The target is a NIPSNAP domain-containing protein from Pseudomonadota.

Target sequence: MILDERTYSIEPAHVGTYLDLYVDEGMAIQVSHLGTLVGWFTQDIGAVNDVVHIWQYDDLADRQRRRAAMEADPAWQAFRAKAAPLVQAMRSRILKPTWFSPLGGTGLRP

Starting binder: MNASTDALRAFLERYGGALTRLEYRGFRSLLKTLIKERDDPEKSSAVSRQYAVILRRVAEDSGDPEARRVARRIIREGMQ

Computed backbone of the complex, before any changes:
């Protein structure tokens, strides 16, 4: 299992606007395609206009398949068109759990 | 965990006042998606996990005792 940690830098003073739009028009669509939302966060200190959302997949092939299905969905495309002006930057990190991780760890040393 | 779409619709109609404005909008969006995807067990299960977050908040924090009771019931039945 892998995690995709996504960080979006939102236009200053518009984090609330982005969250409202996401909840109203994007969240249910995205969850239906990507499956497992681990967590969705605003950044409290530092880059305070950043939001962080973490998704779990079986592997990179599972991630690619799910994201391709989402990107092909007209309802998602409509949300992205509204949201794009609010997003200044997007970053992703693909993470693998350690054997001892409470999330995704097997408890078995490799 | 899948609650009946009828139960969720009834909750929104009768106890929508127990939701914050953002919770109401999110719940409505989740219900719409659940109706669309109800025949896909994986997608409906994924959506169900998200409306369960809203229902747990209601069950724990709502000042309306009936809304709390119904929210707990929907969560319990959807987990069967």
């Amino acid at each position: 299992m892998i995690l995709d940690e996504r960080t979006y830098s939102i236009e200053p003073a518009h984090v609330g606007t982005y969250l409202d739009l996401y909840v109203d028009e994007g969240m249910a669509i995205q969850v239906s395609h990507l499956g497992t939302l681990v967590g969705w966060f605003t950044q409290d200190i530092g880059a305070v206009n950043d939001v962080v959302h973490i998704w779990q997949y079986d592997d990179l092939a599972d991630r690619q398949r799910r994201r391709a299905a989402m990107e092909a969905d007209p309802a998602w495309q409509a949300f992205r068109a509204k949201a794009a002006p609010l997003v200044q930057a997007m970053r992703s990190r693909i993470l693998k759990p350690t054997w001892f991780s409470p999330l995704g760890g097997t408890g078995l040393r490799p | 965990m899948n609650a009946s779409t009828d139960a969720l619709r009834a909750f929104l109609e009768r106890y929508g006042g127990a939701l914050t404005r953002l919770e109401y909008r999110g719940f409505r969006s989740l219900l719409k998606t659940l109706i669309k995807e109800r025949d896909d067990p994986e997608k409906s299960s994924a959506v169900s996990r998200q409306y369960a977050v809203i229902l747990r908040r209601v069950a724990e924090d709502s000042g309306d005792p009936e809304a709390r009771r119904v929210a707990r019931r929907i969560i319990r039945e959807g987990m069967q």

Nothing here has been measured: the structures and all effects on binding are computed predictions.

## Step 1: T33L and K36R

The binder's T33 rests on target A28, and its K36 grazes target D73. What do T33L and K36R do together?

Predicted affinity decreases sharply, and the binder can no longer be placed reliably. These modest contacts do not explain so large a loss. The starting sequence remains the working design.

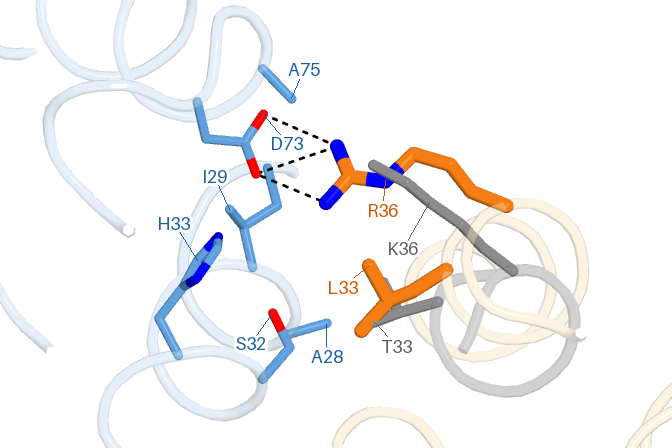
T33L and K36R near target A28, S32 and D73, with old side chains gray, new ones orange and target residues blue. Only one of the repeated predictions is pictured each time, with dashes for its possible hydrogen bonds; only those that persist from model to model count as bonds in the text.

## Step 2: K43H and R49Y

Binder K43 lies against target S32, while R49 hydrogen-bonds to the backbone of target G35. How do K43H and R49Y fare?

They are expected to hurt badly, leaving the binding position uncertain. Rings may be unable to reproduce the contacts of long, flexible side chains.

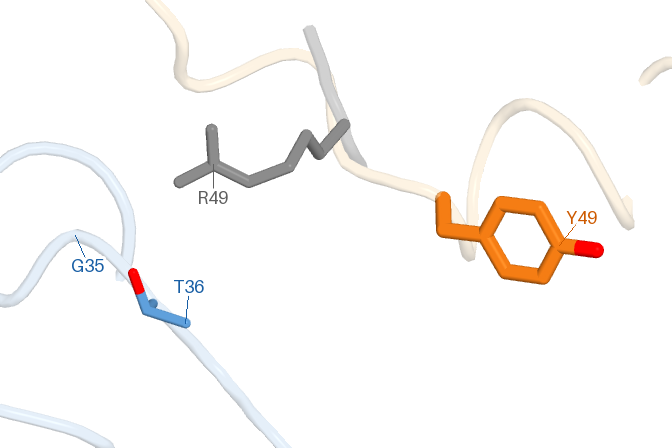
R49Y, overlaid on the earlier pose, beside target G35 and T36.

## Step 3: L22R and T33F

What about L22R and T33F, where the binder's leucine touches target V23 and its threonine target A28?

Predicted affinity decreases. R22 trades the V23 contact for a salt bridge to target D20, F33 spreads over target A28, I29 and S32, and binder S29 gains contacts with target V23 and D24. Lost hydrophobic packing at position 22 may outweigh these gains, but neither change is isolated.

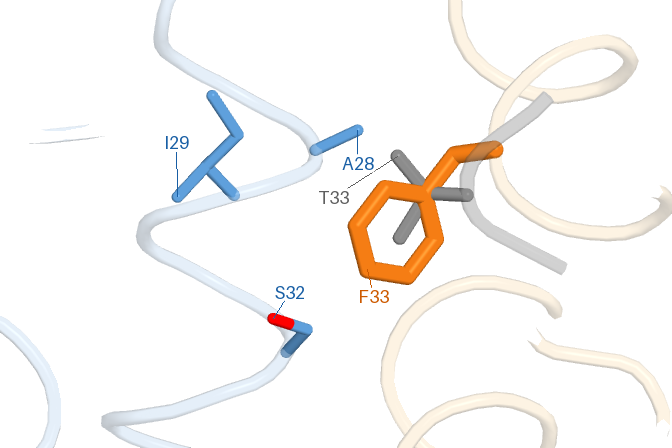
T33F with target A28, I29 and S32.

## Step 4: R25M and E42R

Binder R25 forms a salt bridge with target D24, as E42 does with target R66. What follows from R25M and E42R?

A large decrease in predicted affinity follows, with no dependable placement. Charge is the likely reason: methionine cannot form a salt bridge, and R42 would face another arginine.

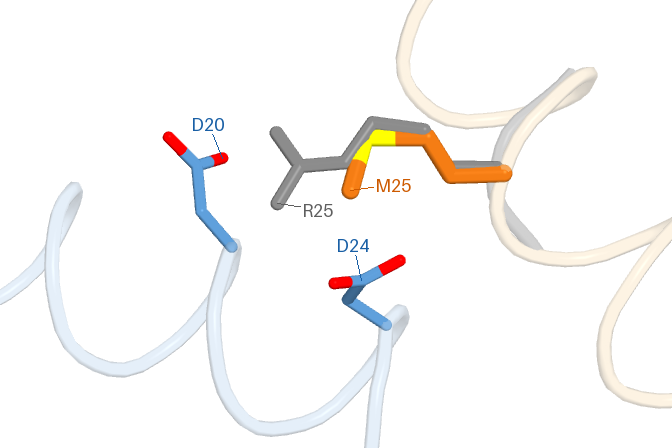
R25M, overlaid on the earlier pose, near target D20 and D24.

## Step 5: L22R and V47N

The binder's L22 meets target V23, and its V47 meets target S32. How does L22R do alongside V47N?

The pair is expected to hurt greatly, and no clear binding arrangement emerges. Since the binder stays in place with L22R in step 3, suspicion falls on V47N, though this pair cannot settle it.

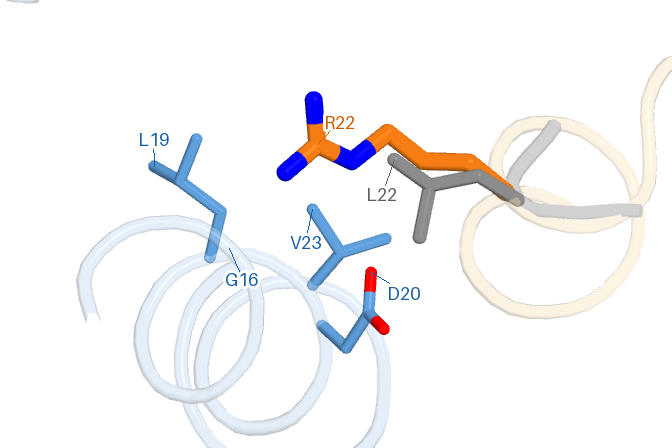
L22R, overlaid on the earlier pose, near target L19, D20 and V23.

## Step 6: L22W and M79A

Again binder L22 starts against target V23, while M79 has no lasting target contact. Do L22W and M79A help or hurt?

Predicted affinity increases, and both changes enter the working design. W22 lies against target D20, and A79 makes no lasting contact. The broad ring plausibly covers the target helix better, although M79A may contribute.

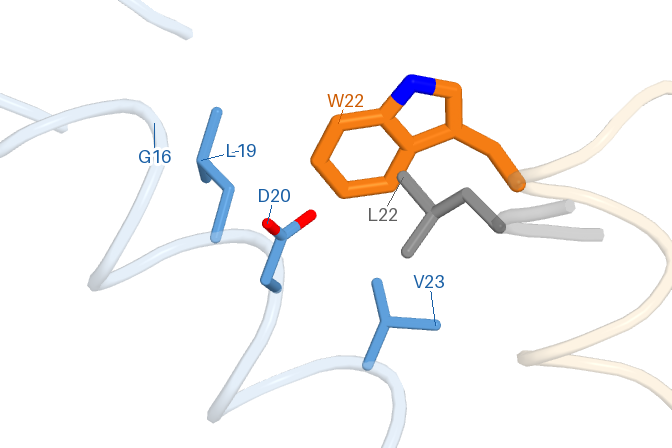
L22W with target G16, L19, D20 and V23.

## Step 7: R21L and A46K

Binder R21 brushes target D20, and A46 sits against target V31 and G35. What happens with R21L and A46K?

Predicted affinity falls steeply, and the binder's position becomes unclear. Lysine may be too long for a spot so near the target backbone, and R21L removes a positive charge near an aspartate.

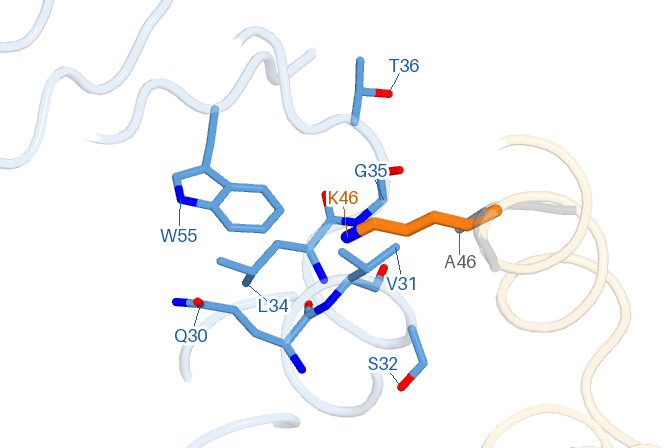
A46K, overlaid on the earlier pose, near target V31 and G35.

## Step 8: R25F and V47R

In the working design, R25 now pairs with both target D20 and D24, and V47 still touches target S32. What should we expect of R25F and V47R?

They are predicted to hurt severely, with no trustworthy placement. Phenylalanine cannot keep the salt bridges, and arginine may crowd the space valine fills.

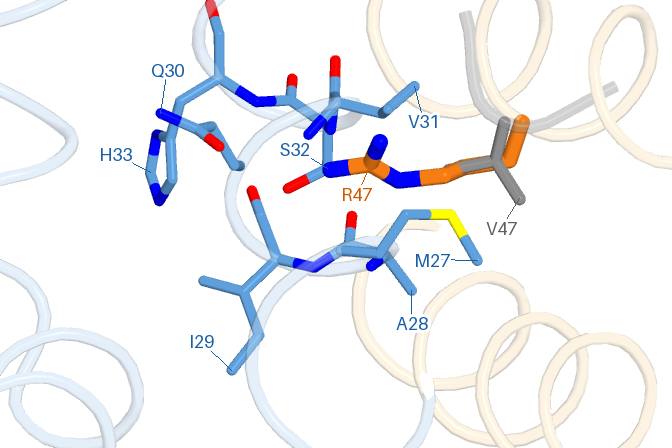
V47R, overlaid on the earlier pose, near target A28, V31 and S32.

## Step 9: V47N

What does V47N do alone, at the binder's contact with target S32?

It decreases predicted affinity greatly, and the binder finds no settled position. Asparagine is close to valine in size, so this spot probably needs a nonpolar side chain. This change could also account for step 5.

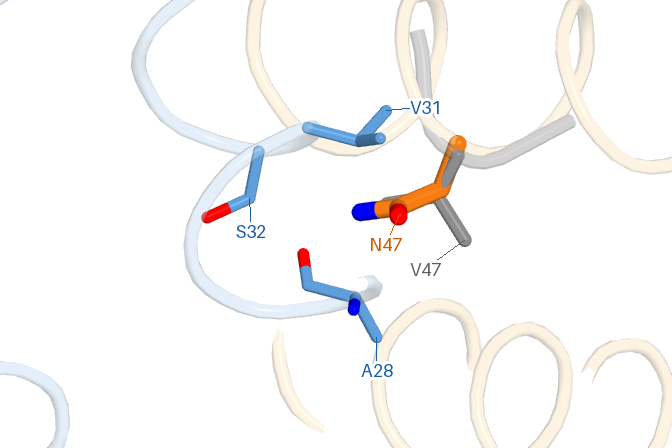
V47N with target A28, V31 and S32.

## Step 10: R25A and K43L

Binder R25 bridges target D20 and D24, and K43 leans on target S32. Where do R25A and K43L lead?

They lead to much lower predicted affinity and an uncertain complex. Alanine gives up the salt bridges, a likely cause, though K43L may share the blame.

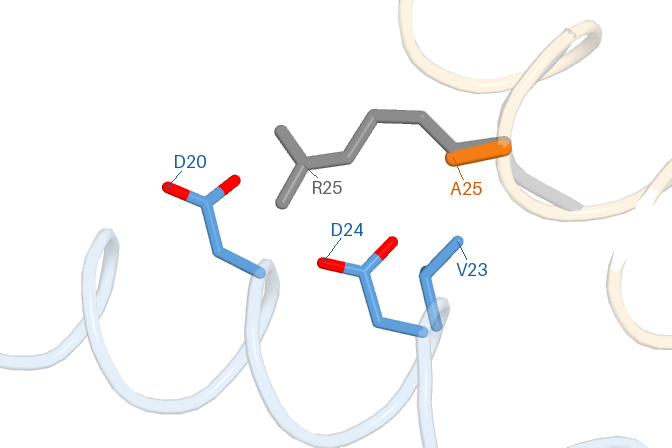
R25A, overlaid on the earlier pose, near target D20, V23 and D24.

## Step 11: G26Q

The binder's G26 only skims target V23 and M27. What comes of adding a side chain with G26Q?

The change is expected to hurt. Q26 does press against both residues, but a polar amide probably suits these hydrophobic neighbours poorly, or its bulk hinders the helices' close approach.

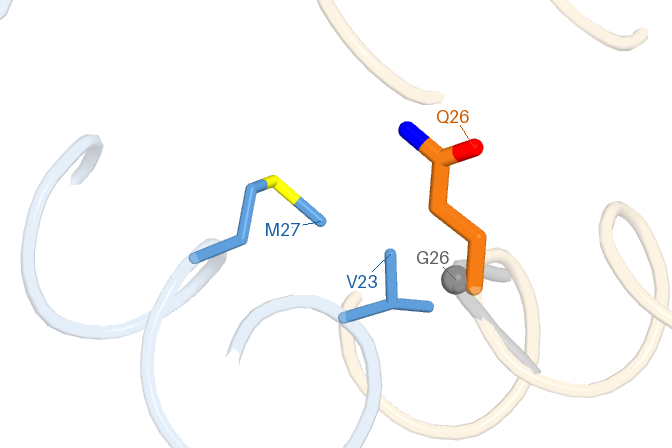
G26Q with target V23 and M27.

## Step 12: R25Y and K43R

Return to binder R25, paired with target D20 and D24, and K43, against target S32. How do R25Y and K43R compare?

Predicted affinity drops far below the working design's, and no reliable arrangement appears. K43R preserves charge while R25Y removes it, making tyrosine the likelier cause.

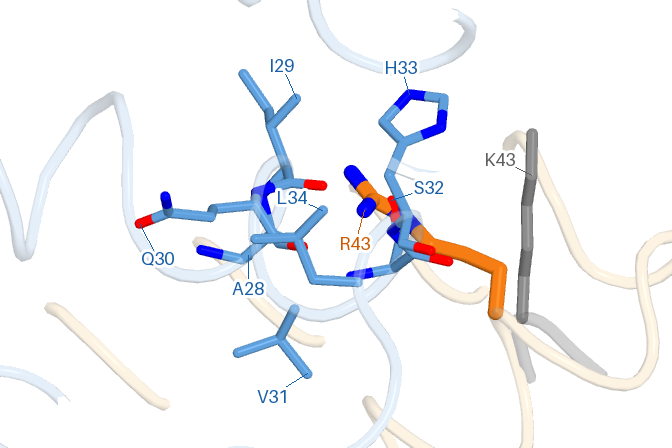
K43R, overlaid on the earlier pose, near target V31, S32 and H33.

## Step 13: S29G and L30I

Binder S29 hydrogen-bonds to the backbone of target D24, and L30 nestles against target M27 and A28. What is the effect of S29G and L30I?

They are expected to hurt a great deal. G29 only grazes target D24 and A28, and I30 scarcely reaches A28. Binder W22 loses its packing with target D20, R25 its salt bridge there, and R49 its bond to target G35.

Binder R25 and R28 gain contacts with target D24, but binder E37 nears the like-charged target D73. Losing a hydroxyl and moving a branch seem together to shift the whole interface.

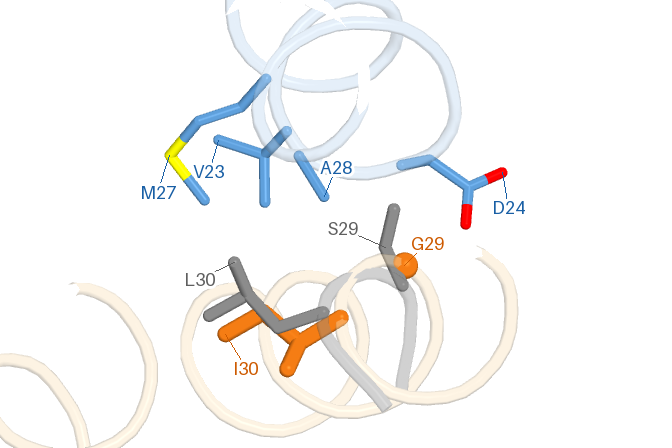
S29G and L30I with target D24, M27 and A28.

## Step 14: T33I and Y51L

Binder T33 touches target A28, while Y51 has no persistent target contact. What do T33I and Y51L bring?

They bring an increase in predicted affinity, and the working design keeps both. I33 still meets A28, while binder E42 adds a salt bridge to target R65 and packing against target R66. Isoleucine may match alanine's nonpolar surface better than threonine does, but an indirect effect of Y51L is possible.

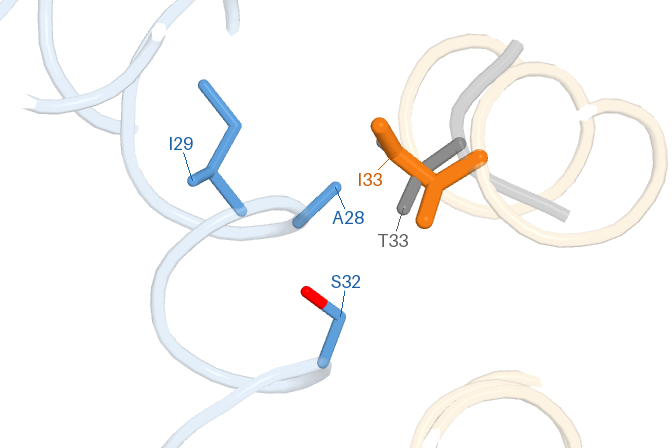
T33I with target A28, I29 and S32.

## Step 15: R25P and L30M

With binder R25 bridging target D20 and D24, and L30 covering target M27 and A28, how do R25P and L30M fare?

Predicted affinity decreases steeply, and the placement becomes doubtful. Proline removes the charge and probably distorts the binder's helix, so methionine's own effect cannot be read.

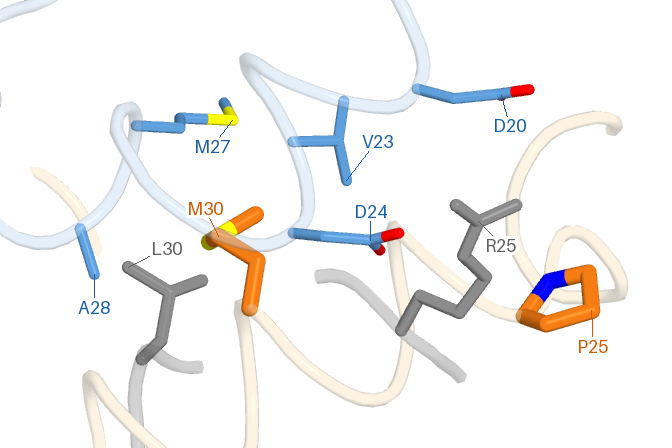
R25P and L30M, overlaid on the earlier pose, near target D20, D24, M27 and A28.

## Step 16: R25Y and A46W

Binder A46 sits by target V31 and G35, and R25 holds the same target aspartates. What if both become aromatic, through R25Y and A46W?

This is expected to hurt heavily, and no convincing complex results. Lost salt bridges and crowding by tryptophan could each be responsible.

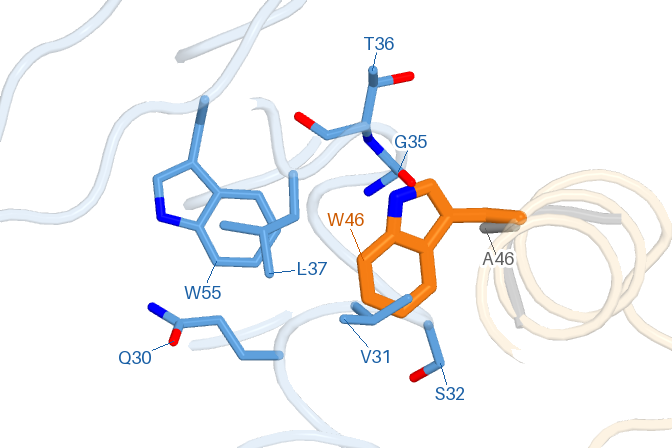
A46W, overlaid on the earlier pose, near target V31, G35 and T36.

## Step 17: A3L

The binder's A3 lies in a loop, without sustained target contact. Does A3L matter?

Predicted affinity increases, and the change joins the working design. L3 makes no sustained contact either, so the contacts leave this gain unexplained.

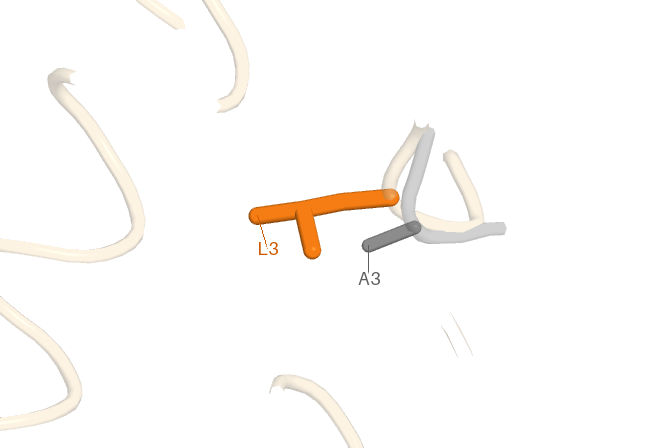
A3L, with no target residue near enough to draw.

## What this target wants

The best design carries A3L, L22W, T33I, Y51L and M79A, with a confidently modelled interface and far higher predicted affinity than the start.

Final binder: MNLSTDALRAFLERYGGALTRWEYRGFRSLLKILIKERDDPEKSSAVSRQLAVILRRVAEDSGDPEARRVARRIIREGAQ

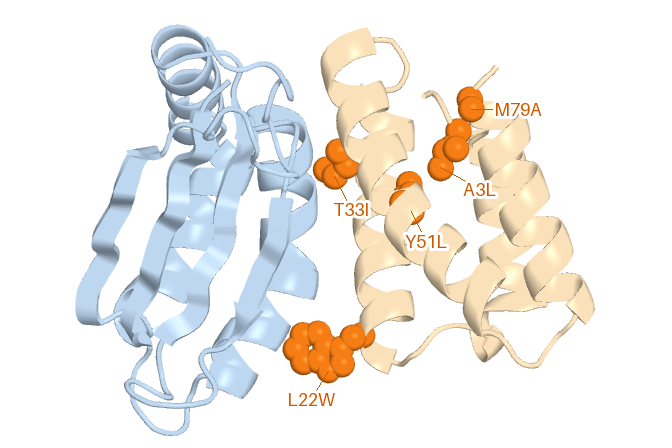
The final complex, with the target pale blue, the binder pale orange and changed side chains as orange spheres.

Along the binder's second helix, the predictions favor tryptophan at 22, over target L19, D20 and V23, and arginine at 25, paired with target D20 and D24. Every variant replacing R25 fares far worse, though each carries another change. They also favor glycine over glutamine at 26, serine at 29 to bond with the backbone of target V23 and D24, leucine at 30 against target M27 and A28, and isoleucine at 33 against A28.

Along the third helix, they favor an acidic E42 facing target R65 and R66, a small A46 by target V31 and G35, and a nonpolar V47 on target S32. Binder K43 and Q50 add packing on target S32 and V31 respectively, and binder R49 hydrogen-bonds to target G35 and T36.

The predictions argue against removing the complementary charges, putting a polar residue at 47 and, less certainly, adding bulk at 46. Extra contacts alone, as steps 3 and 11 show, need not increase predicted affinity.